A nanobody against the Mortierellaceae Ost3/OST6 subunit

A phenylalanine on a short helix, contacted by both CDR2 and CDR3 of a nanobody, marked the binding site on the oligosaccharyl transferase subunit Ost3/OST6 from Mortierellaceae. All structures and binding effects here were model predictions, and experiments might show otherwise.

Target sequence: MPFMALAQAPDPLSDKIAVLQATAMAHNGIIQLDSNSFDNMLSKPRNYSVVVLFTAMSPEFKCIPCKNFDPEFKLVASSWSKIPDRKRLFFGIVDFKDGQQVFQKFGMVSAPSLLYFPTGDSNQELPDFDRFDFNSR

Starting nanobody sequence: QVQLVESGGGLVRPGGSLRLSCAASGSSIKPYVMGWYRQAPGKQRELVARITILGDTKYADSVKGRFTISRDNAKNAVYLQMNSLKPEDTAVYYCNARNFVSGGDDYWGQGTQVTVSS

The predicted pose of the binder on its target:
């Protein structure tokens, strides 16, 4: 077997990015997440960034700001999906109903919230993220 | 819409224990992040402990390992177990309900006095 053939082995991170790109394309730039798919998407190593909307759309919350922001977030994601990929950035949504373990993991005290996850190839054990909480406006 | 009434405060010697209760009425506490705050004379009100709608807890460094917050959604109540009390724990303790929905209203109880003295 030539040495060059062994050096061409598939890159699992490349395969992961291709699946994420296909999923986003199929859903107008959005990757809908539950607790398991969130953990898979955010697992290290990561050479892409992610913006995740943490929302609570179940009627029991009566979350007016969730309902108001949802189409705005989706508009940003769809607009980004039309730009040639110069930076690997994905837009995810996790609803409280589907992502309770993730809400607990990050100590989420409110919804809606935006968390930004930069690339995860640093030597740090925890991913860096930015948190943006909303007021009722 | 949520009314909060604290109880269980009082005078206790250093090293003693107290259990504070916060009884809620008007609405369920289920969608609220519940907290205990305290305010000593001449000081700002400070967070002591909070518990999220999923049961995740956070404590002030000064009380870690001594205080335990819990919630019972079925009884519509929140508790603060205070062990190994110190004179510096002397304060009025307030129950707080903060809506999980961003920008929602907060509610406060009237407070209960805790005094730790010889």
């Amino acid at each position: 077997m030539p040495f060059m053939a062994l050096a061409q082995a598939p890159d699992p991170l490349s395969d992961k990015i291709a699946v994420l790109q296909a999923t986003a394309m199929a859903h107008n730039g959005i990757i809908q997440l539950d607790s398991n798919s969130f953990d898979n998407m955010l697992s290290k190593p990561r050479n892409y960034s992610v913006v995740v909307l943490f929302t609570a759309m179940s009627p029991e919350f009566k979350c007016i700001p969730c309902k108001n922001f949802d189409p705005e977030f989706k508009l940003v994601a769809s607009s980004w999906s039309k730009i040639p990929d110069r930076k690997r950035l994905f837009f995810g949504i996790v609803d409280f109903k589907d992502g309770q373990q993730v809400f607990q993991k990050f100590g989420m005290v409110s919804a809606p919230s935006l968390l930004y996850f930069p690339t995860g190839d640093s030597n740090q054990e925890l991913p860096d993220f930015d948190r943006f909480d909303f007021n009722s406006r | 819409q949520v009314q909060l009434v604290e109880s269980g405060g009082g005078l206790v010697r250093p090293g003693g224990s107290l259990r504070l209760s916060c009884a809620a009425s008007g609405s369920s506490i289920k969608p609220y992040v519940m907290g205990w705050y305290r305010q000593a004379p001449g000081k700002q009100r400070e967070l002591v402990a909070r518990i999220t709608i999923l049961g995740d807890t956070k404590y002030a460094d000064s009380v870690k390992g001594r205080f335990t917050i819990s919630r019972d959604n079925a009884k519509n109540a929140v508790y603060l177990q205070m062990n190994s009390l110190k004179p510096e724990d002397t304060a009025v303790y307030y129950c707080n309900a903060r809506n999980f929905v961003s920008g929602g209203d907060d509610y406060w109880g009237q407070g209960t006095q805790v005094t730790v003295s010889s």

Residues were numbered sequentially along each chain, not by an antibody scheme. That phenylalanine, target Phe96, formed an aromatic patch with Phe61 and Phe103, beside Gln104 and a loop running from Gly107 to Pro112. Binder Ile53, Leu54 and Phe100 covered the patch, while Val33 and Val101 lay at its margins. Each mutant was compared with the template, the best design up to that point.

(1) p.Asp56Asn changed a CDR2 residue that only grazed target Gln104 and Gly107. The mutant ranked higher and became the template. Asn56 rested against both residues and hydrogen-bonded to the Gln104 backbone. An amide can donate a hydrogen bond to a carbonyl, whereas a charged carboxylate cannot, which probably explained the gain.

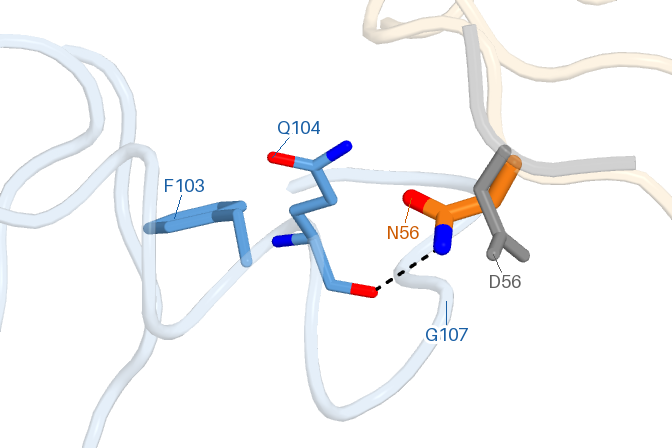
Binder p.Asp56Asn near target Phe103, Gln104 and Gly107, with the old side chain gray, the new one orange and target residues blue. Here and below, any dashes link polar atoms that lie close in one sampled model; the description keeps to bonds found in a majority of the models.

(2) p.Thr52Ile replaced a CDR2 threonine in faint contact with target Gly107, Met108 and Val109. Predicted binding was much weaker. Ile52 packed against Gly107 and Val109, and binder Leu54 gained a backbone hydrogen bond to target Gln104. However, binder Arg50 lost target Val109 and binder Asn56 lost Gly107, suggesting that the larger side chain displaced its neighbors.

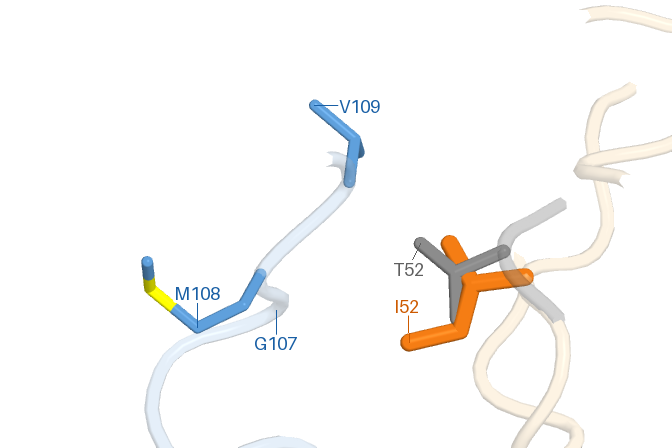
Binder p.Thr52Ile beside target Gly107, Met108 and Val109.

(3) p.Phe100Tyr added a hydroxyl to the CDR3 ring that lay against target Phe61, Phe96, Phe103, Val109, Ser110 and Ala111; this residue also made a backbone-to-backbone hydrogen bond with Ala111. The mutant ranked far lower. No reliable binding pose emerged, perhaps because the largely nonpolar pocket offered the hydroxyl neither room nor a partner.

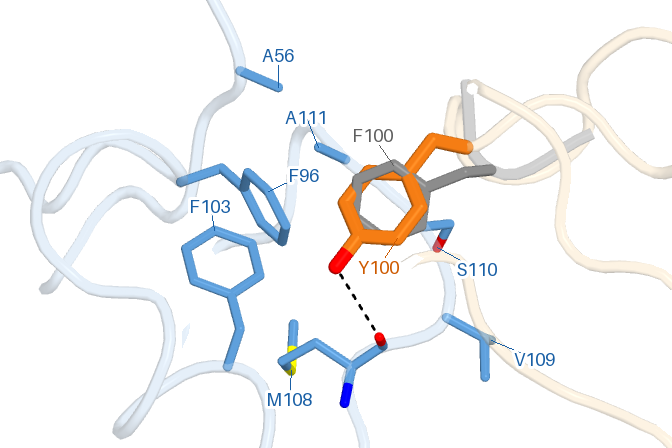
Binder p.Phe100Tyr with target Phe96, Phe103 and Met108 to Ala111.

(4) p.Ser102Thr altered a CDR3 serine that touched target Phe134 and bonded to the Ala111 backbone through both its main chain and its hydroxyl. The mutation was predicted to be harmless, with no clear gain, and was not retained. Thr102 kept those bonds, added one to the target Pro112 backbone and contacted Asn135 instead of Phe134. The extra methyl group apparently fitted easily.

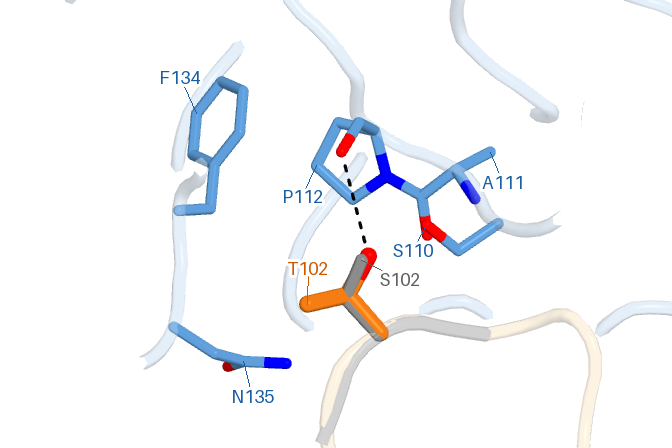
Binder p.Ser102Thr near target Ala111, Pro112, Phe134 and Asn135.

(5) p.Asn56Phe put an aromatic ring in place of the CDR2 amide that bonded to the target Gln104 backbone and leaned on Gln104 and Gly107. This was predicted to be very harmful. Phe56 contacted only Gln104, without the hydrogen bond, and binder Leu54 lost target Phe103 and Gln104. Binder Ser102 gained a bond to target Ser110, but the ring seemed to have pried CDR2 from the helix.

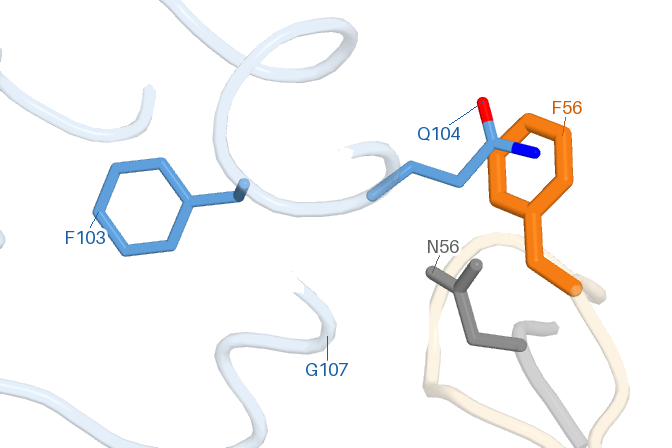
Binder p.Asn56Phe beside target Phe103, Gln104 and Gly107.

(6) p.Ser102Asn lengthened the CDR3 residue that bonded to target Ala111 and touched Phe134. Predicted binding was essentially unchanged, and the template stayed. Asn102 preserved the Ala111 bonds, added others to target Ser110 and the Pro112 backbone, and packed against Ala111 and Pro112. The new bonds may merely have replaced bonds to water.

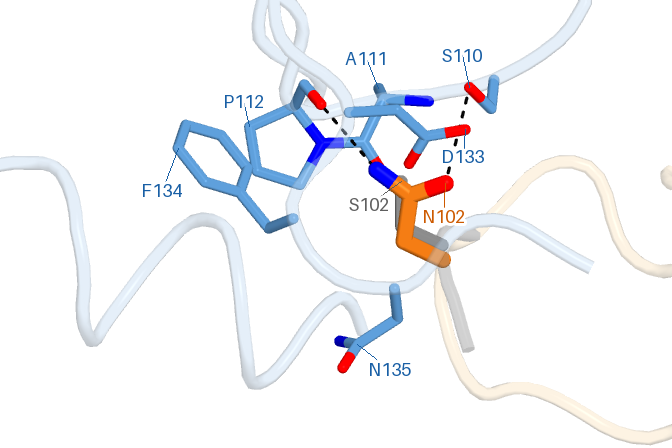
Binder p.Ser102Asn with target Ser110, Ala111, Pro112 and Phe134.

(7) p.Leu54Val shortened the CDR2 side chain that spanned target Phe96, Gln100, Phe103 and Gln104. The mutant ranked lower. Val54 reached only Phe96 and Gln104, and binder Asn56 lost its contact with target Gly107. Although still hydrophobic, valine was probably too short to cover this helical face.

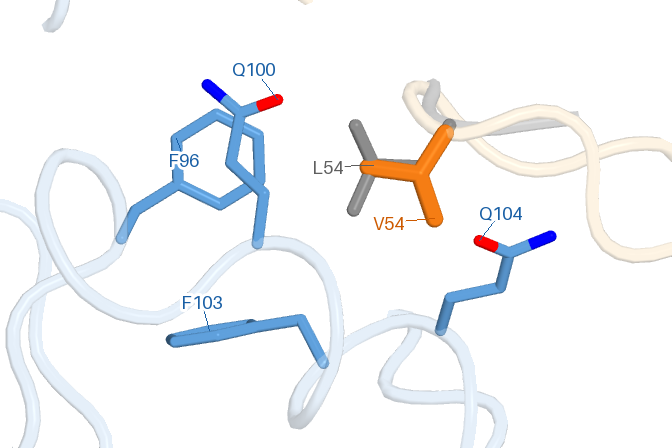
Binder p.Leu54Val against target Phe96, Gln100, Phe103 and Gln104.

(8) p.Phe100Gln substituted a flexible amide for the CDR3 ring seated between the target's aromatic patch and its Val109 to Ala111 segment. Predicted binding became far weaker, and the complex could not be modelled with confidence. Glutamine presumably supplied too little nonpolar surface while bringing a polar group into an oily pocket.

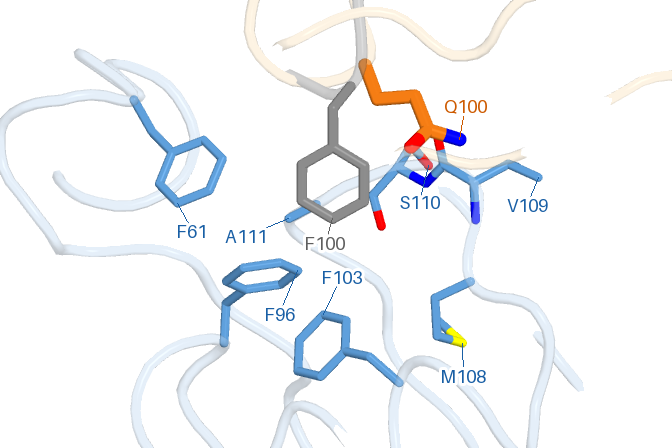
Binder p.Phe100Gln, laid onto the template's pose, among target Phe61, Phe96, Phe103 and Val109.

(9) p.Gly103Ala added a methyl group to a CDR3 glycine that just brushed target Ser136. The change was predicted to be strongly harmful. Ala103 made similarly faint contact with target Asn135, so the contacts did not explain the result. The loop may have needed a backbone conformation that glycine adopts more readily.

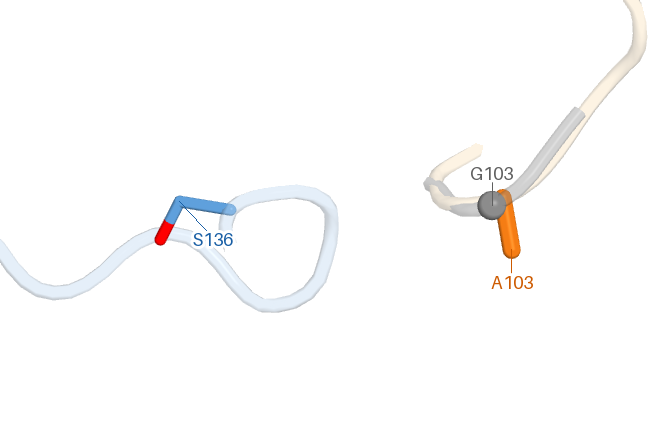
Binder p.Gly103Ala near target Ser136.

(10) p.Asn56Ser shrank the CDR2 residue that lay against target Gln104 and Gly107 and bonded to the Gln104 backbone. It was predicted to be helpful, and this mutant became the template. Ser56 kept the hydrogen bond but gave up the packing. Meanwhile, binder Thr52 settled against target Gly107 and binder Leu54 gained a backbone hydrogen bond to Gln104. A smaller donor probably let the loop sit closer.

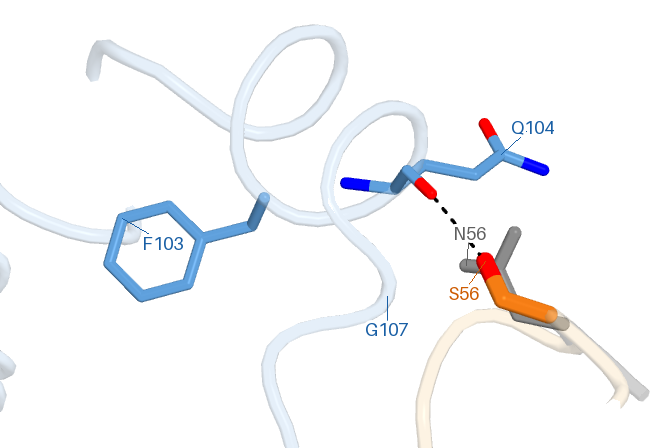
Binder p.Asn56Ser beside target Phe103, Gln104 and Gly107.

(11) p.Ser56Leu exchanged the CDR2 hydroxyl bonded to the target Gln104 backbone for a branched hydrocarbon. The mutant fell far below the template. Leu56 only skimmed Gln104 and Gly107, and neither it nor binder Leu54 bonded to Gln104. Binder Arg50 and Thr52 lost target Val109 and Gly107, respectively, although binder Ser102 gained a bond to target Ser110. As with phenylalanine, bulk without a donor appeared to unseat CDR2.

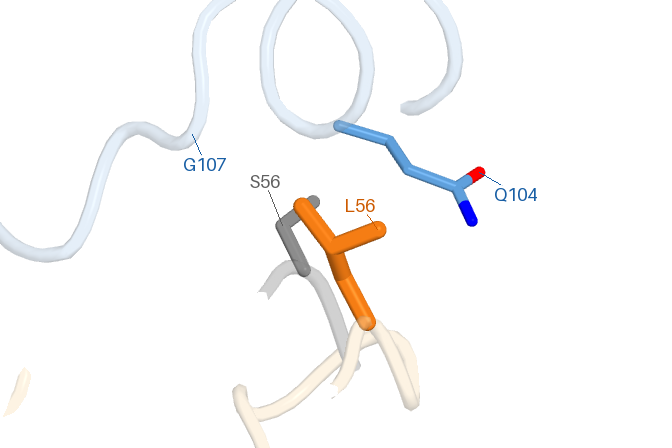
Binder p.Ser56Leu near target Gln104 and Gly107.

(12) p.Ser102Val removed a CDR3 hydroxyl that, in this template, bonded to the backbone of target Ala111 and Pro112. The ranking hardly moved, and serine was kept. Val102 retained the main-chain bond to Ala111 and packed against target Ala111, Pro112, Phe134 and Asn135. Every residue tested here shared that bond, suggesting that the backbone mattered more than the side chain.

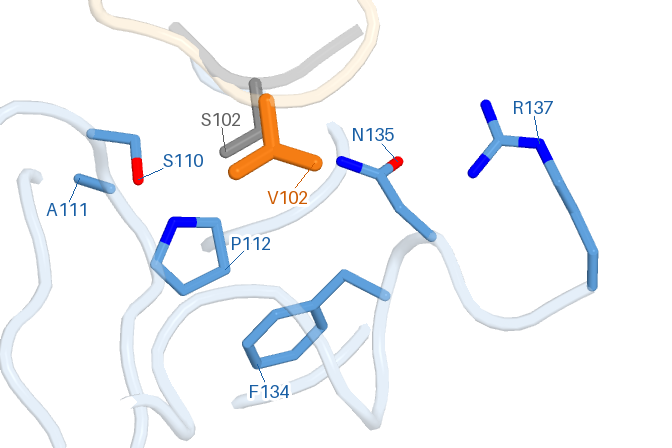
Binder p.Ser102Val with target Ala111, Pro112, Phe134 and Asn135.

(13) p.Phe100Asn placed a short amide where the CDR3 ring had contacted target Phe61, Phe96, Phe103 and the adjoining loop. The predicted effect was severely harmful. The model found no dependable pose; like glutamine, asparagine was probably too small and polar for the pocket.

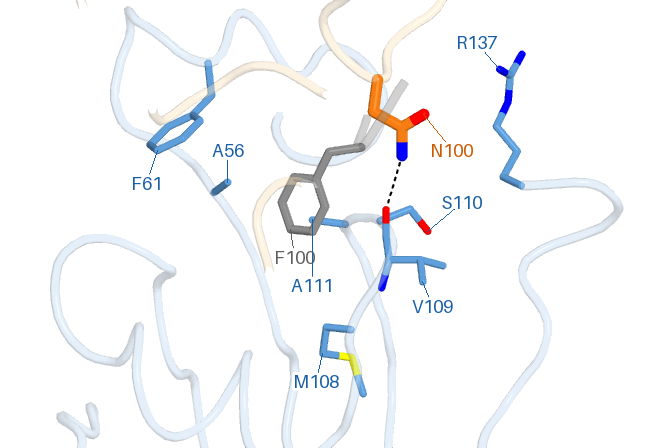
Binder p.Phe100Asn with target Phe61 and Met108 to Ala111.

(14) p.Phe100Trp enlarged the same CDR3 ring, which bridged the target's phenylalanines and Val109 to Ala111. The mutant ranked much lower. Trp100 kept the aromatic contacts and the Ala111 backbone bond and reached target Ala56, but it lost Val109, and binder Thr52 left target Gly107. The pocket evidently selected for size and shape as well as hydrophobicity.

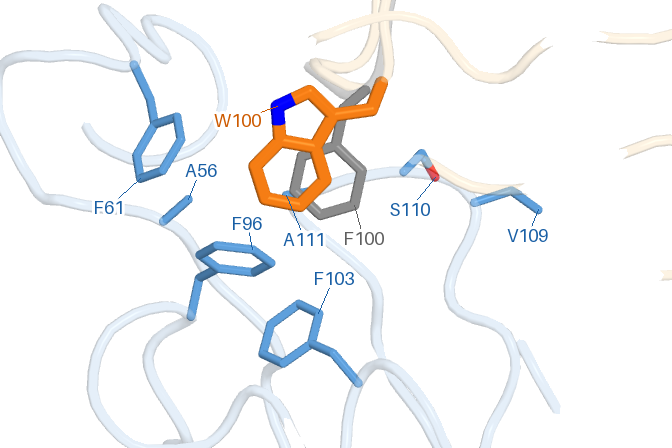
Binder p.Phe100Trp among target Ala56, Phe61, Phe96, Phe103 and Val109.

(15) p.Thr52Ile was tested on the Ser56 template, where the CDR2 threonine rested on target Gly107. Predicted binding was again much weaker. Ile52 lost that contact and merely grazed target Gln104, Met108 and Val109, while binder Ser102 gained a bond to target Ser110. On both templates, isoleucine seemed too bulky or too nonpolar for this spot.

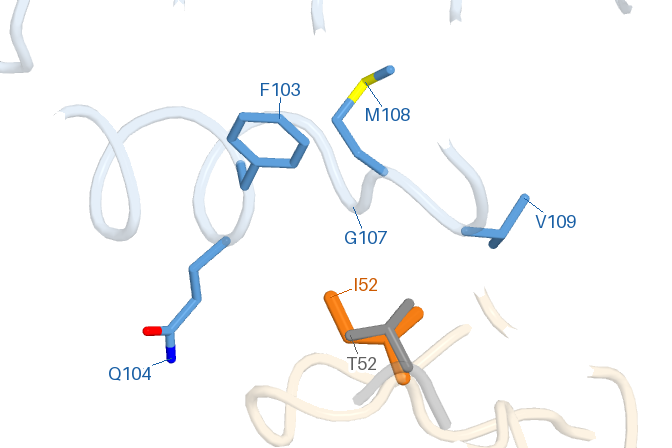
Binder p.Thr52Ile near target Gln104, Gly107, Met108 and Val109.

The best design was mutant 10, which differed from the start only by p.Asp56Ser, reached through asparagine. It ranked far higher than the starting nanobody, and its interface was predicted with confidence.

Final nanobody sequence: QVQLVESGGGLVRPGGSLRLSCAASGSSIKPYVMGWYRQAPGKQRELVARITILGSTKYADSVKGRFTISRDNAKNAVYLQMNSLKPEDTAVYYCNARNFVSGGDDYWGQGTQVTVSS

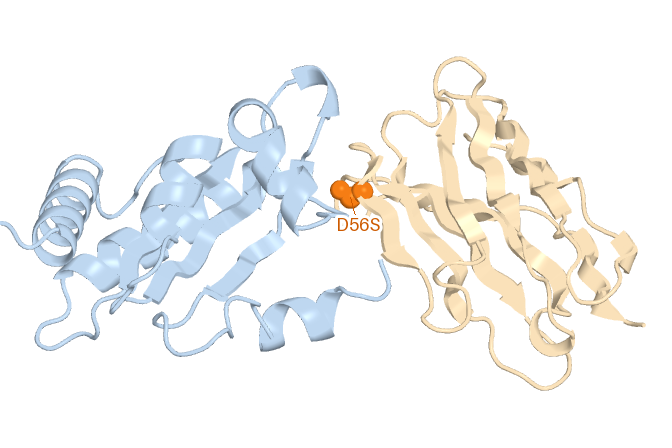
The final complex, with the target pale blue, the binder pale orange and the changed side chain, Ser56, as orange spheres.

Overall, the predictions favored a closely fitted hydrophobic center with a small, polar rim. The pocket lined by target Phe61, Phe96, Phe103 and Val109 preferred phenylalanine at binder position 100 over larger aromatics or amides, and the adjacent helix preferred leucine's reach at binder position 54. Binder Val33, Arg50, Ile53 and Val101 added packing but were not varied. Near target Gln104 and Gly107, the predictions favored a small, neutral hydrogen-bond donor at binder position 56, serine most of all, and threonine at 52. Binder position 102 tolerated varied small side chains, all preserving its backbone bond to target Ala111. The changes to avoid were bulky hydrophobic residues at binder positions 52 and 56, a return to aspartate at 56, shortening Leu54, and replacing binder Phe100 or Gly103.